The target is the lasso peptide biosynthesis B2 protein from Actinomycetes.

Target sequence: MPEPGATDRSRGESFLARLSVGVAFILCLLPPRLLRSTMRVVVSGGKRPTPERAERYRTLVVSVSTLCAGEGCLPRSVASATLARLHGHGLTWCTGIREQPFLAHAWVEVDRTPVGEVTSLEGLRVMLRAAPRYDAAVGELRS

Starting binder, a 63-residue minibinder: MEEDEEEALREAYRMALKNFGYGKAKEVAERLKEEAEKRGPPGRLIYLFMYELMKEILKALEA

Predicted complex (target, then binder):
Amino acid sequence: MPEPGATDRSRGESFLARLSVGVAFILCLLPPRLLRSTMRVVVSGGKRPTPERAERYRTLVVSVSTLCAGEGCLPRSVASATLARLHGHGLTWCTGIREQPFLAHAWVEVDRTPVGEVTSLEGLRVMLRAAPRYDAAVGELRS
Amino acid sequence: MEEDEEEALREAYRMALKNFGYGKAKEVAERLKEEAEKRGPPGRLIYLFMYELMKEILKALEA
Repeated sequence: MPEPGATDRSRGESFLARLSVGVAFILCLLPPRLLRSTMRVVVSGGKRPTPERAERYRTLVVSVSTLCAGEGCLPRSVASATLARLHGHGLTWCTGIREQPFLAHAWVEVDRTPVGEVTSLEGLRVMLRAAPRYDAAVGELRS
Repeated sequence: MEEDEEEALREAYRMALKNFGYGKAKEVAERLKEEAEKRGPPGRLIYLFMYELMKEILKALEA
């Protein structure tokens, strides 16, 4: 009888990635303030991944969704952060605008380094961001 | 959650003023709307997201 572990793990990875993508498309319907608040909850308590693990999460997302592989950067970024958190890891979720050439973009980072972005993000100005606790003092609140 | 949402809007407002100023923020918002109209799903989503964000910022500036 074949060993079940390797096949099950591969199928499990696909399932979680598809779930994360489905959740991401739903979350992307939220108003910006609410999406950012939701992403803070998603990423906040996650542990720091290695860059290789972070890149794998993004790769899994694009492998199961042609929309996320193409122009769907917002759901891609949300799905990547969601998938990472299902594995206990937190990615920094970022959105921004570049004026020239004009671009609105969403991506994820580990230690302020973009994950899987093959082109330069030069000129992109961050507008909304959600980072895990491990990555920075969120500006500690005095309560 | 409501307090965090207001903090996010204030942060975005500050970033918009720092990066664009009021006049250009309005131009950026119109450009985002135009770009959203040109794109199909899912590429449209980030442009609609940023457009809605910029609209909230502009409302705050005009108050």

Every structure and binding outcome here is a computed prediction, and none has been measured experimentally.

The first mutant, Asn19Tyr/Gly43Ser, is predicted to bind the target about as strongly as the starting design. On binder helix 1, Tyr19 still lies against target Arg125 but gives up the backbone hydrogen bond that Asn19 makes there. On helix 3, Ser43 turns a glancing contact with target Glu71 into a steady one. The loss and gain may cancel, or both may be minor. The starting design remains the incumbent.

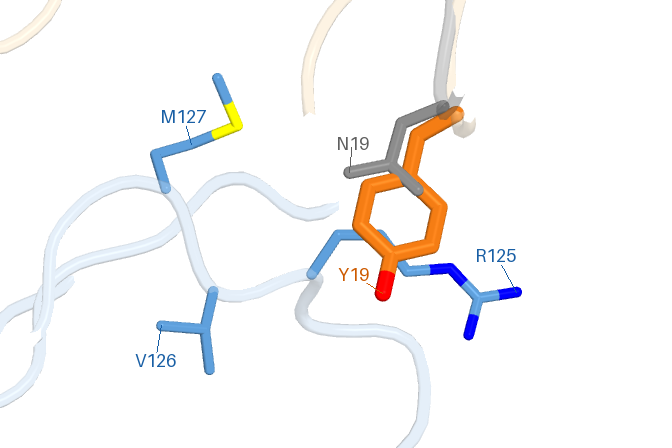
Asn19Tyr beside target Arg125, Val126 and Met127, with the old side chain in gray, the new one in orange and target residues in blue. The close-ups each come from a single predicted structure, whose polar contacts are dashed; the text goes by what most predictions agree on, which may be fewer bonds.

Ile46Val/Met50Ile in the binder: likely on par with the incumbent. Both edits sit on helix 3. The shorter Val46 holds target Cys73, Ala104 and His105 but no longer reaches Leu74, while Ile50 stays on target Gly96 and Ile97 and trades Met127 for Thr95. These patches seem to accept modest changes in aliphatic shape. Neither edit is kept.

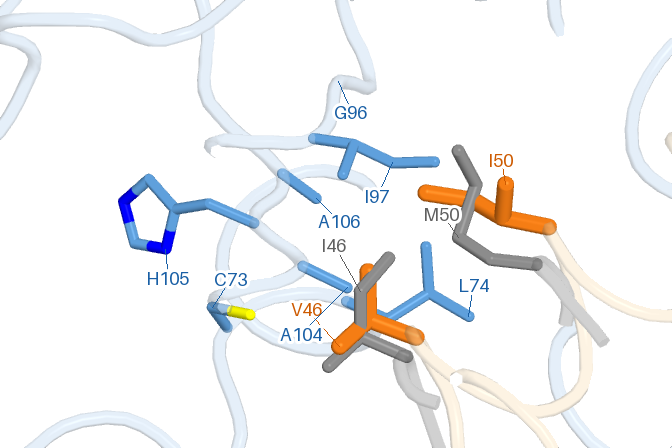
Ile46Val and Met50Ile among target Cys73, Leu74, Gly96, Ile97, Ala104 and His105.

The Asn19Tyr/Gly43Ser/Met50Leu mutant looks, as modelled, like neither a better nor a worse binder than the incumbent. Leu50 retains target Ile97 and picks up Ala104, leaving Gly96 and Met127. Tyr19 again lacks the hydrogen bond to target Arg125, and Ser43 only brushes Glu71. A new salt bridge from binder Glu56 to target Arg36 may help offset packing lost along helix 3. The incumbent stands.

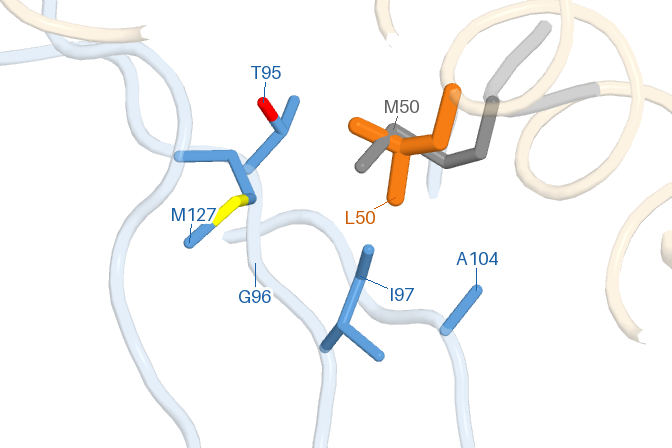
Met50Leu with target Thr95, Gly96, Ile97, Ala104 and Met127.

Assessed for binding to the target, Leu32Met/Leu45Asn/Ile46Trp is predicted to bind less strongly than the incumbent and is dropped. Leu45 covers a hydrophobic patch of target Phe25, Leu74 and Pro75, which the polar Asn45 abandons. Trp46 spreads onto target Thr95 and Ala106 and hydrogen-bonds to the Ala104 backbone, but nearby binder Phe49 loses target Trp93 and Thr95. Met32 adds target Ile97. The uncovered patch and crowding by tryptophan are both plausible causes.

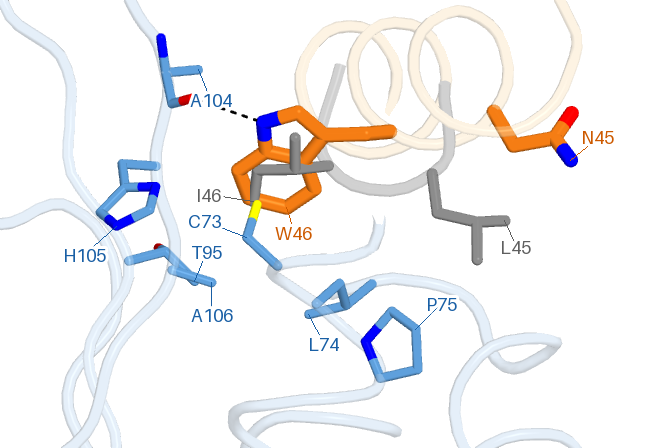
Ile46Trp and Leu45Asn near target Cys73, Leu74, Pro75, Thr95 and Ala104 to Ala106.

Asp4Ser/Leu53Phe: expected to bind on par with the incumbent. Near the binder's N-terminus, Ser4 forfeits the aspartate's hydrogen bond to target Ser37 and its salt bridge with Arg40. On helix 3, the larger Phe53 keeps target Leu128 and exchanges Pro32 for Arg36 and Met127. The ring may compensate, or the aspartate's bonds may be worth little. Neither edit is carried forward.

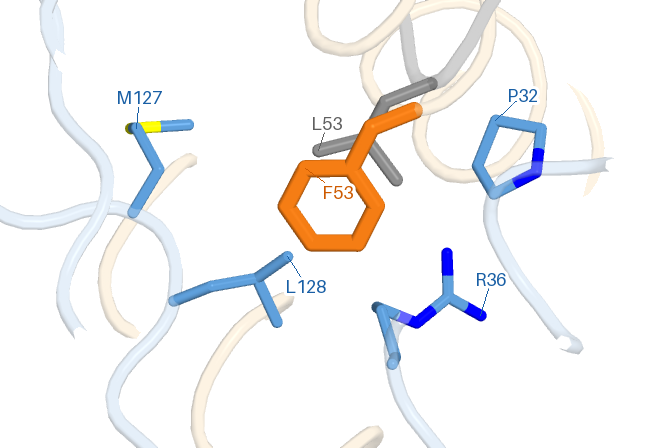
Leu53Phe amid target Pro32, Arg36, Met127 and Leu128.

In the prediction, Leu32Val/Leu53Ile looks no better and no worse than the incumbent, which stays. Val32, on binder helix 2, meets target Phe102 just as leucine does, and Ile53 preserves the contacts with target Pro32 and Leu128. Both side chains remain hydrophobic and keep their partners, which probably explains why branching nearer the backbone makes little difference.

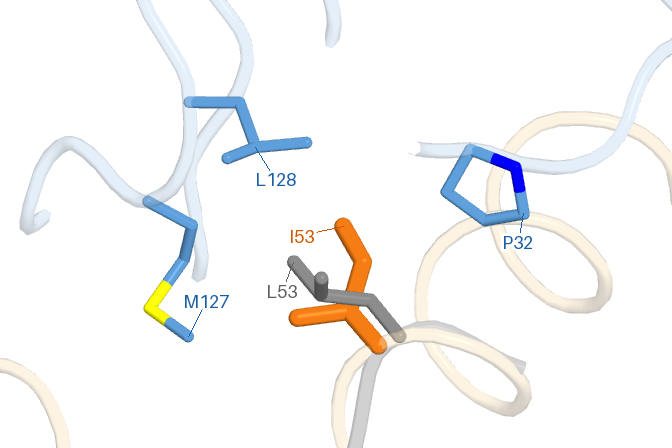
Leu53Ile next to target Pro32, Met127 and Leu128.

For Met1Phe/Arg31Lys/Phe49Leu, computed binding is about as strong as the incumbent's. Binder Phe49 occupies a largely hydrophobic pocket formed by target Pro32, Leu35, Leu74, Trp93, Thr95 and Leu128. Leu49 falls short of Trp93 and Thr95 but reaches the rest, so partial filling appears sufficient here. Lys31 stays against target Phe102, and Phe1 loses the methionine's contact with target Ser37. The edits are set aside.

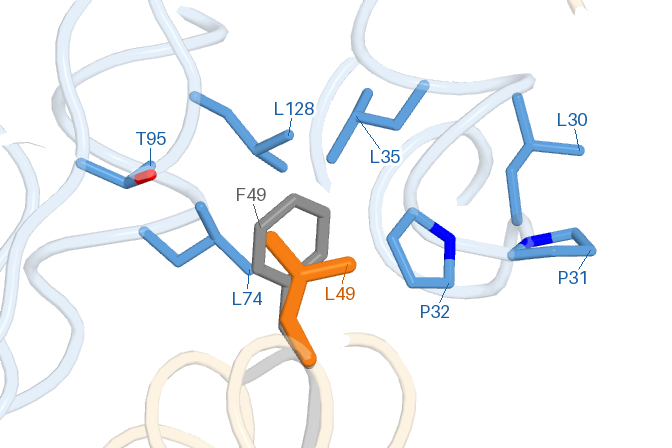
Phe49Leu surrounded by target Pro32, Leu35, Leu74, Thr95 and Leu128.

Glu11Ala/Glu52Phe/Leu53Gln in the binder: predicted to be level with the incumbent. Ala11 cannot form the glutamate's salt bridge with target Arg36, but Gln53 hydrogen-bonds to that same arginine, leaving target Pro32 and Leu128 to do so. Phe52 rests on target Pro32, like Glu52, and finds no new partner. One polar link to the arginine may be standing in for another. The incumbent is unchanged.

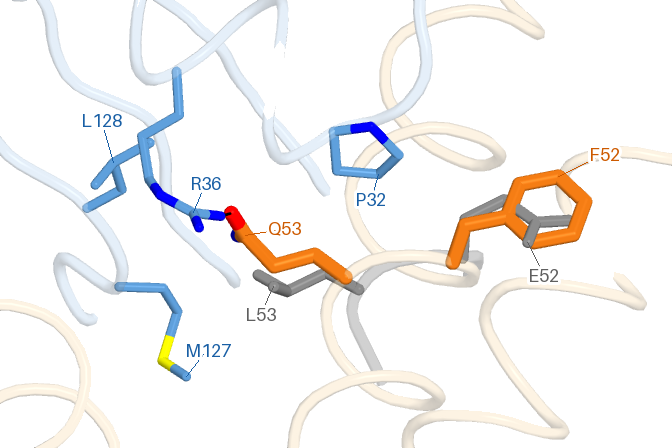
Leu53Gln and Glu52Phe with target Pro32, Arg36, Met127 and Leu128.

The Phe20Asp/Pro42Tyr/Ile46His mutant is modelled as a far worse binder than the incumbent and is discarded. Phe20, on helix 1, lies across target Ile97, Glu99 and Met127. Asp20 holds none of them, plausibly because a short, acidic side chain suits neither the hydrophobic residues nor the glutamate. His46 gains a hydrogen bond to the backbone of target His105 but puts a polar ring in a mostly nonpolar site. Tyr42 keeps target Leu67. The cost cannot be assigned to any one edit.

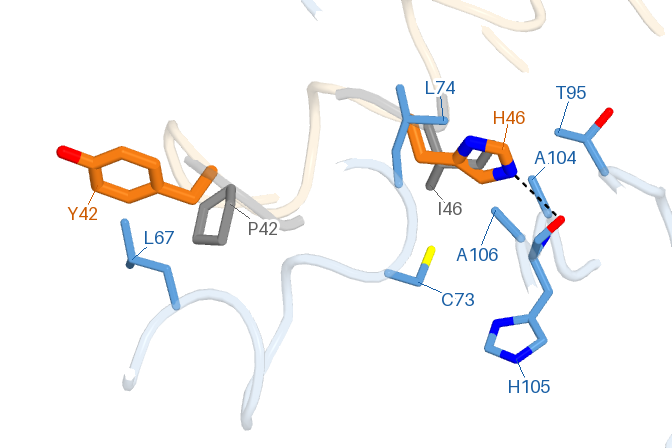
Ile46His and Pro42Tyr near target Leu67, Cys73, Leu74, Thr95, Ala104 and His105.

Met15Asn/Asn19Tyr/Leu45Met is predicted to bind the target more strongly than the incumbent. Where Met15 only grazes target Val126 and Met127, Asn15 hydrogen-bonds to their backbone, a natural role for an amide beside a strand. The flexible Met45 keeps target Phe25, Leu74 and Pro75 and extends to Cys28. Binder Glu11 also gains contact with target Leu128 and a hydrogen bond to the Arg129 backbone. Tyr19, still against target Arg125, brings no gain in earlier mutants, so Asn15 and Met45 are the likelier contributors, though neither is isolated. All three edits enter the new incumbent.

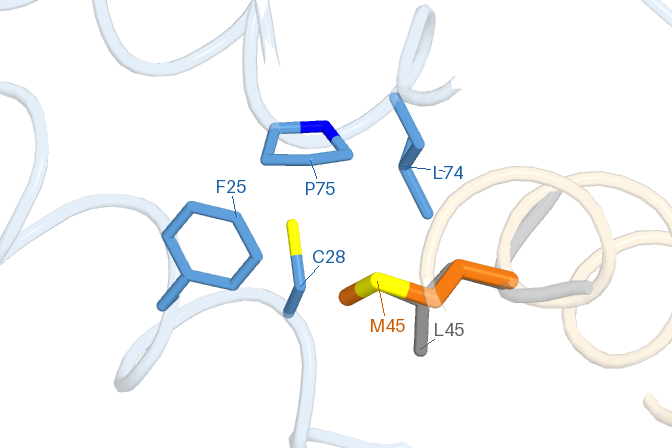
Leu45Met against target Phe25, Cys28, Leu74 and Pro75.

Phe49His/Met50Leu/Glu52Arg: likely on par with the new incumbent. His49 retains target Pro32, Leu35 and Leu74 but loses Trp93, Thr95 and Leu128. Leu50 exchanges target Thr95 and Gly96 for Ala104, and Arg52 stays on target Pro32 despite the reversed charge. The contacts do not explain why this thinner packing carries no clear cost. None of the edits is kept.

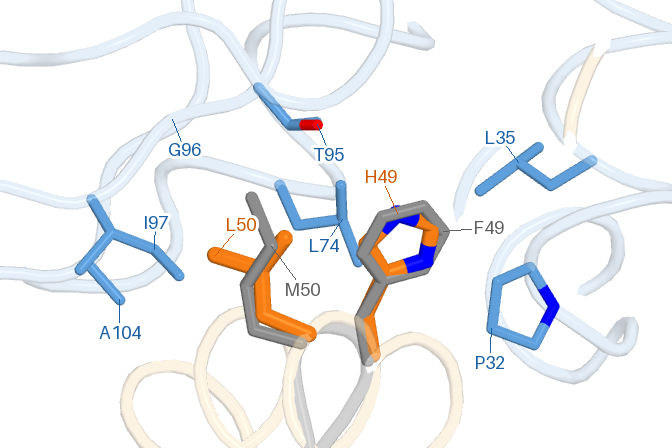
Phe49His and Met50Leu with target Pro32, Leu35, Leu74, Thr95 to Ile97 and Ala104.

The Ala8Tyr/Leu53Gln/Glu56Arg mutant looks in the prediction like a worse binder than the incumbent, which stays. Arg56 brings a positive charge close to target Arg33, so repulsion is a reasonable suspect. Tyr8 keeps target Arg33 and Arg36 and adds Pro32 and Leu128, which Gln53 also touches. Its bulk may shift the binder, since Met50 slips off target Thr95 and Gly96. Gln53 is tolerated in an earlier mutant and is less likely to be the sole cause.

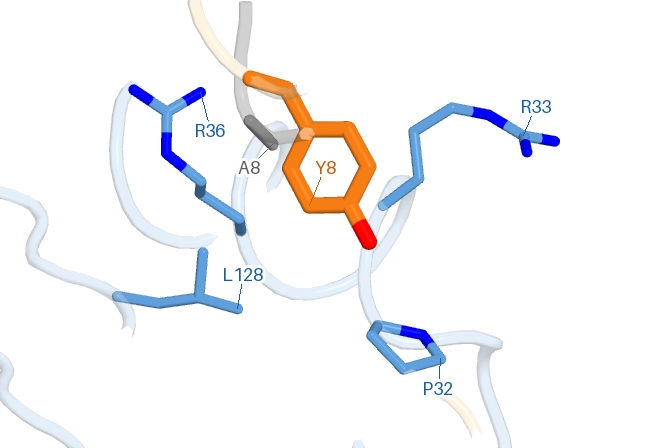
Ala8Tyr beside target Pro32, Arg33, Arg36 and Leu128.

With Ala8Pro/Leu32Asp/Ile46Ala, modelled binding is about as strong as the incumbent's. Pro8 keeps target Arg33 and Arg36, and Asp32 still meets target Phe102. Ala46 touches only target Ala104, giving up Cys73, Leu74, Thr95 and His105, and binder Tyr47 loses its hydrogen bond to the target Ala104 backbone. These losses leave the even outcome unexplained, though position 46 may tolerate shrinking better than it tolerates a ring. The incumbent is retained.

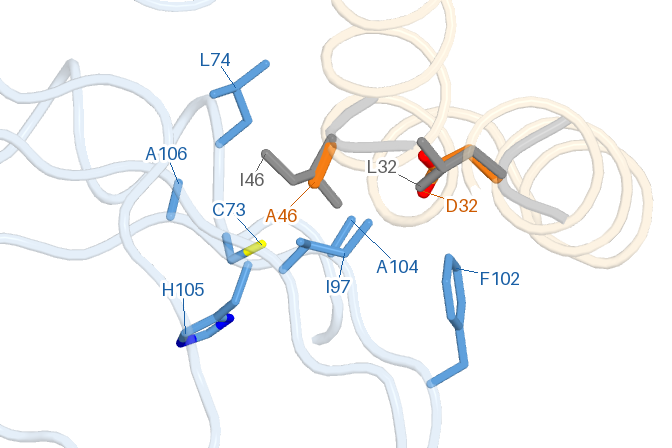
Ile46Ala and Leu32Asp near target Cys73, Leu74, Ile97, Phe102, Ala104 and His105.

Arg31Val/Tyr47Ile/Leu53Thr in the binder: predicted to be a far poorer binder than the incumbent. Tyr47 lies against target Phe102 and Ala104 and hydrogen-bonds to the latter's backbone, whereas Ile47 scarcely reaches Ala104. Thr53 keeps target Leu128 but loses Pro32, and Val31 stays on target Phe102. Binder Glu11 also lets go of target Leu128 and Arg129. Positions 31 and 53 accept other substitutions, which points to the missing tyrosine without proving it responsible. The mutant is dropped.

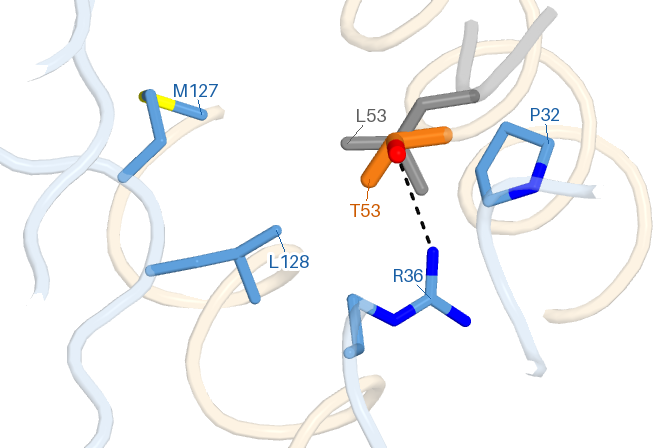
Leu53Thr among target Pro32, Arg36, Met127 and Leu128.

The Glu2Ser/Asp4Pro mutant looks, as computed, like a better binder than the incumbent. Position 2 has no lasting target contact before or after. Asp4 now merely rests against target Ser37, while Pro4 makes a backbone hydrogen bond to it, and neighbouring binder Glu5 gains a salt bridge with target Arg33. Proline often suits the first turn of a helix and may steady this end of helix 1, although the edits are not tested separately. Both are carried forward in the new incumbent.

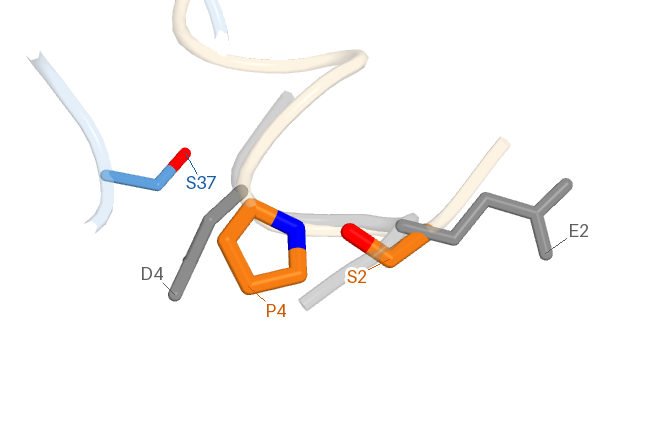
Asp4Pro and Glu2Ser with target Ser37.

Arg14Asp/Arg31Lys/Gly43Ser is expected to bind the target about as strongly as the incumbent. Binder position 14 does not engage the target with either charge. Lys31 preserves the contact with target Phe102, probably because lysine and arginine both offer a long aliphatic stem to the ring. Ser43 settles against target Glu71 without evident benefit. The edits are not adopted.

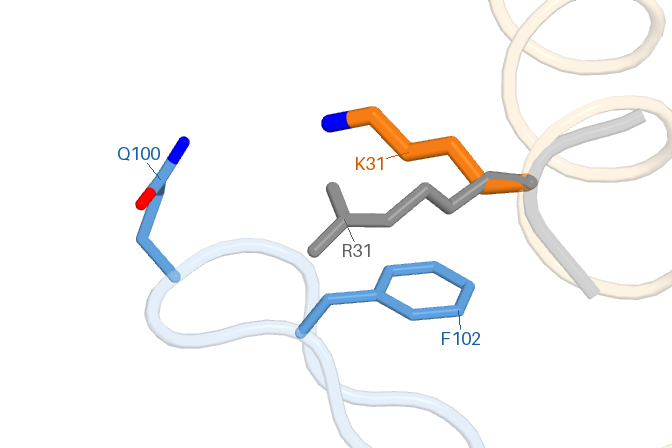
Arg31Lys beside target Gln100 and Phe102.

Arg31Lys/Gly43Ser/Met50Leu: predicted to be a poorer binder than the incumbent, which stands. Lys31 keeps target Phe102, and Ser43 only skims Glu71. The branched Leu50 holds target Ile97 and gains Ala104 but loses Thr95, Gly96 and Met127, while binder Pro4 loses its hydrogen bond to target Ser37. Comparison with the previous mutant implicates Leu50. It also appears in mutants that match earlier incumbents, however, so any penalty seems to depend on the surrounding sequence.

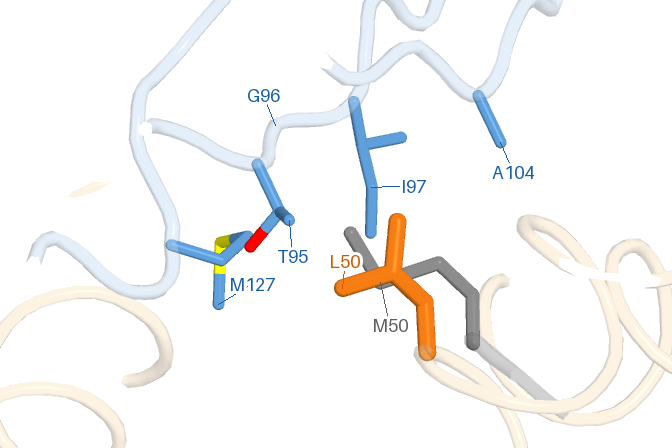
Met50Leu near target Thr95, Gly96, Ile97, Ala104 and Met127.

As modelled, Phe49His/Met54Leu looks like a worse binder than the incumbent and is not kept. The smaller, more polar His49 again loses target Trp93, Thr95 and Leu128, and binder Ala12 loses Leu128 as well. Position 54 hardly meets target Met127 with either side chain. A poorly filled pocket could be the cause, but His49 is tolerated in an earlier combination, so context or an effect of Leu54 within the binder may matter too.

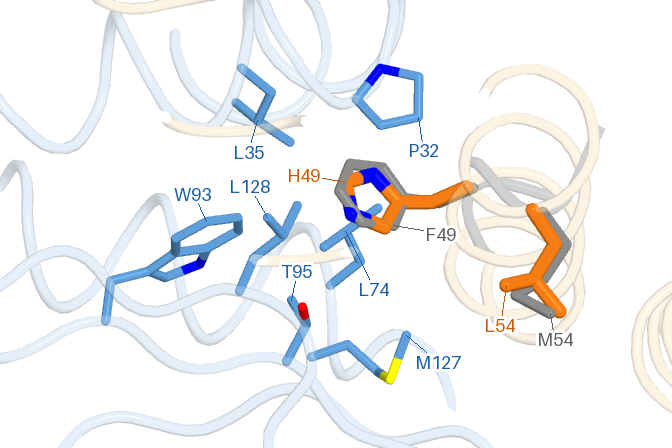
Phe49His and Met54Leu with target Pro32, Leu35, Leu74, Trp93, Thr95, Met127 and Leu128.

For Arg31Lys/Gly43Ser/Glu52Arg, predicted binding is about as strong as the incumbent's. Lys31 lies on target Phe102, Ser43 on target Glu71 and Arg52 on target Pro32. Glutamate, phenylalanine and arginine at binder position 52 all make that same contact, suggesting that it depends little on the tip of the side chain. The incumbent stays.

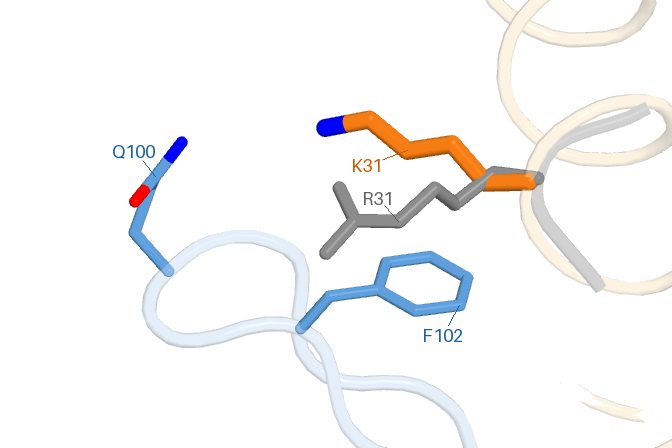
Arg31Lys next to target Gln100 and Phe102.

The best design overall carries Glu2Ser/Asp4Pro/Met15Asn/Asn19Tyr/Leu45Met and is predicted to bind far better than the starting design, with a confidently modelled interface.

Final binder: MSEPEEEALREAYRNALKYFGYGKAKEVAERLKEEAEKRGPPGRMIYLFMYELMKEILKALEA

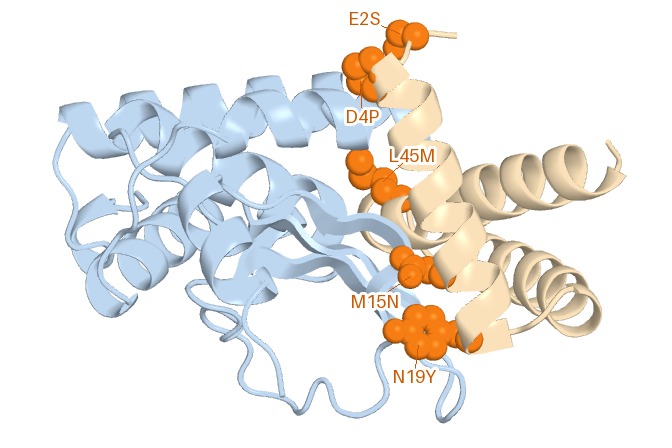
The whole final complex, with the target in pale blue, the binder in pale orange and side chains that differ from the start as orange spheres.

Against this target, the predictions favor a hydrophobic face on binder helix 3. That means a flexible, nonpolar Met45 for target Phe25, Cys28, Leu74 and Pro75, a small or medium aliphatic residue at 46, and Tyr47 against target Phe102 and Ala104. Phe49 reaches target Trp93 in its pocket, and Met50 lies along target Thr95 to Ile97. Replacements at these last two positions are sometimes tolerated but never accompany a gain.

On helix 1, they favor an aromatic Phe20 over target Ile97 and Met127, with polar Asn15 and Glu11 bonding to the backbone of the target strand from Val126 to Arg129. Pro4 sits by target Ser37, and acidic binder residues at 5, 7, 11 and 56 face target Arg33, Arg36 and Arg40. Binder positions 31, 32, 43 and 52 appear permissive.

The changes to avoid, each inferred from mutants with several edits, are an acid at binder position 20, a short polar residue at 45, a ring at 46, loss of the tyrosine at 47, a bulky residue at 8 and a positive charge at 56 beside target Arg33.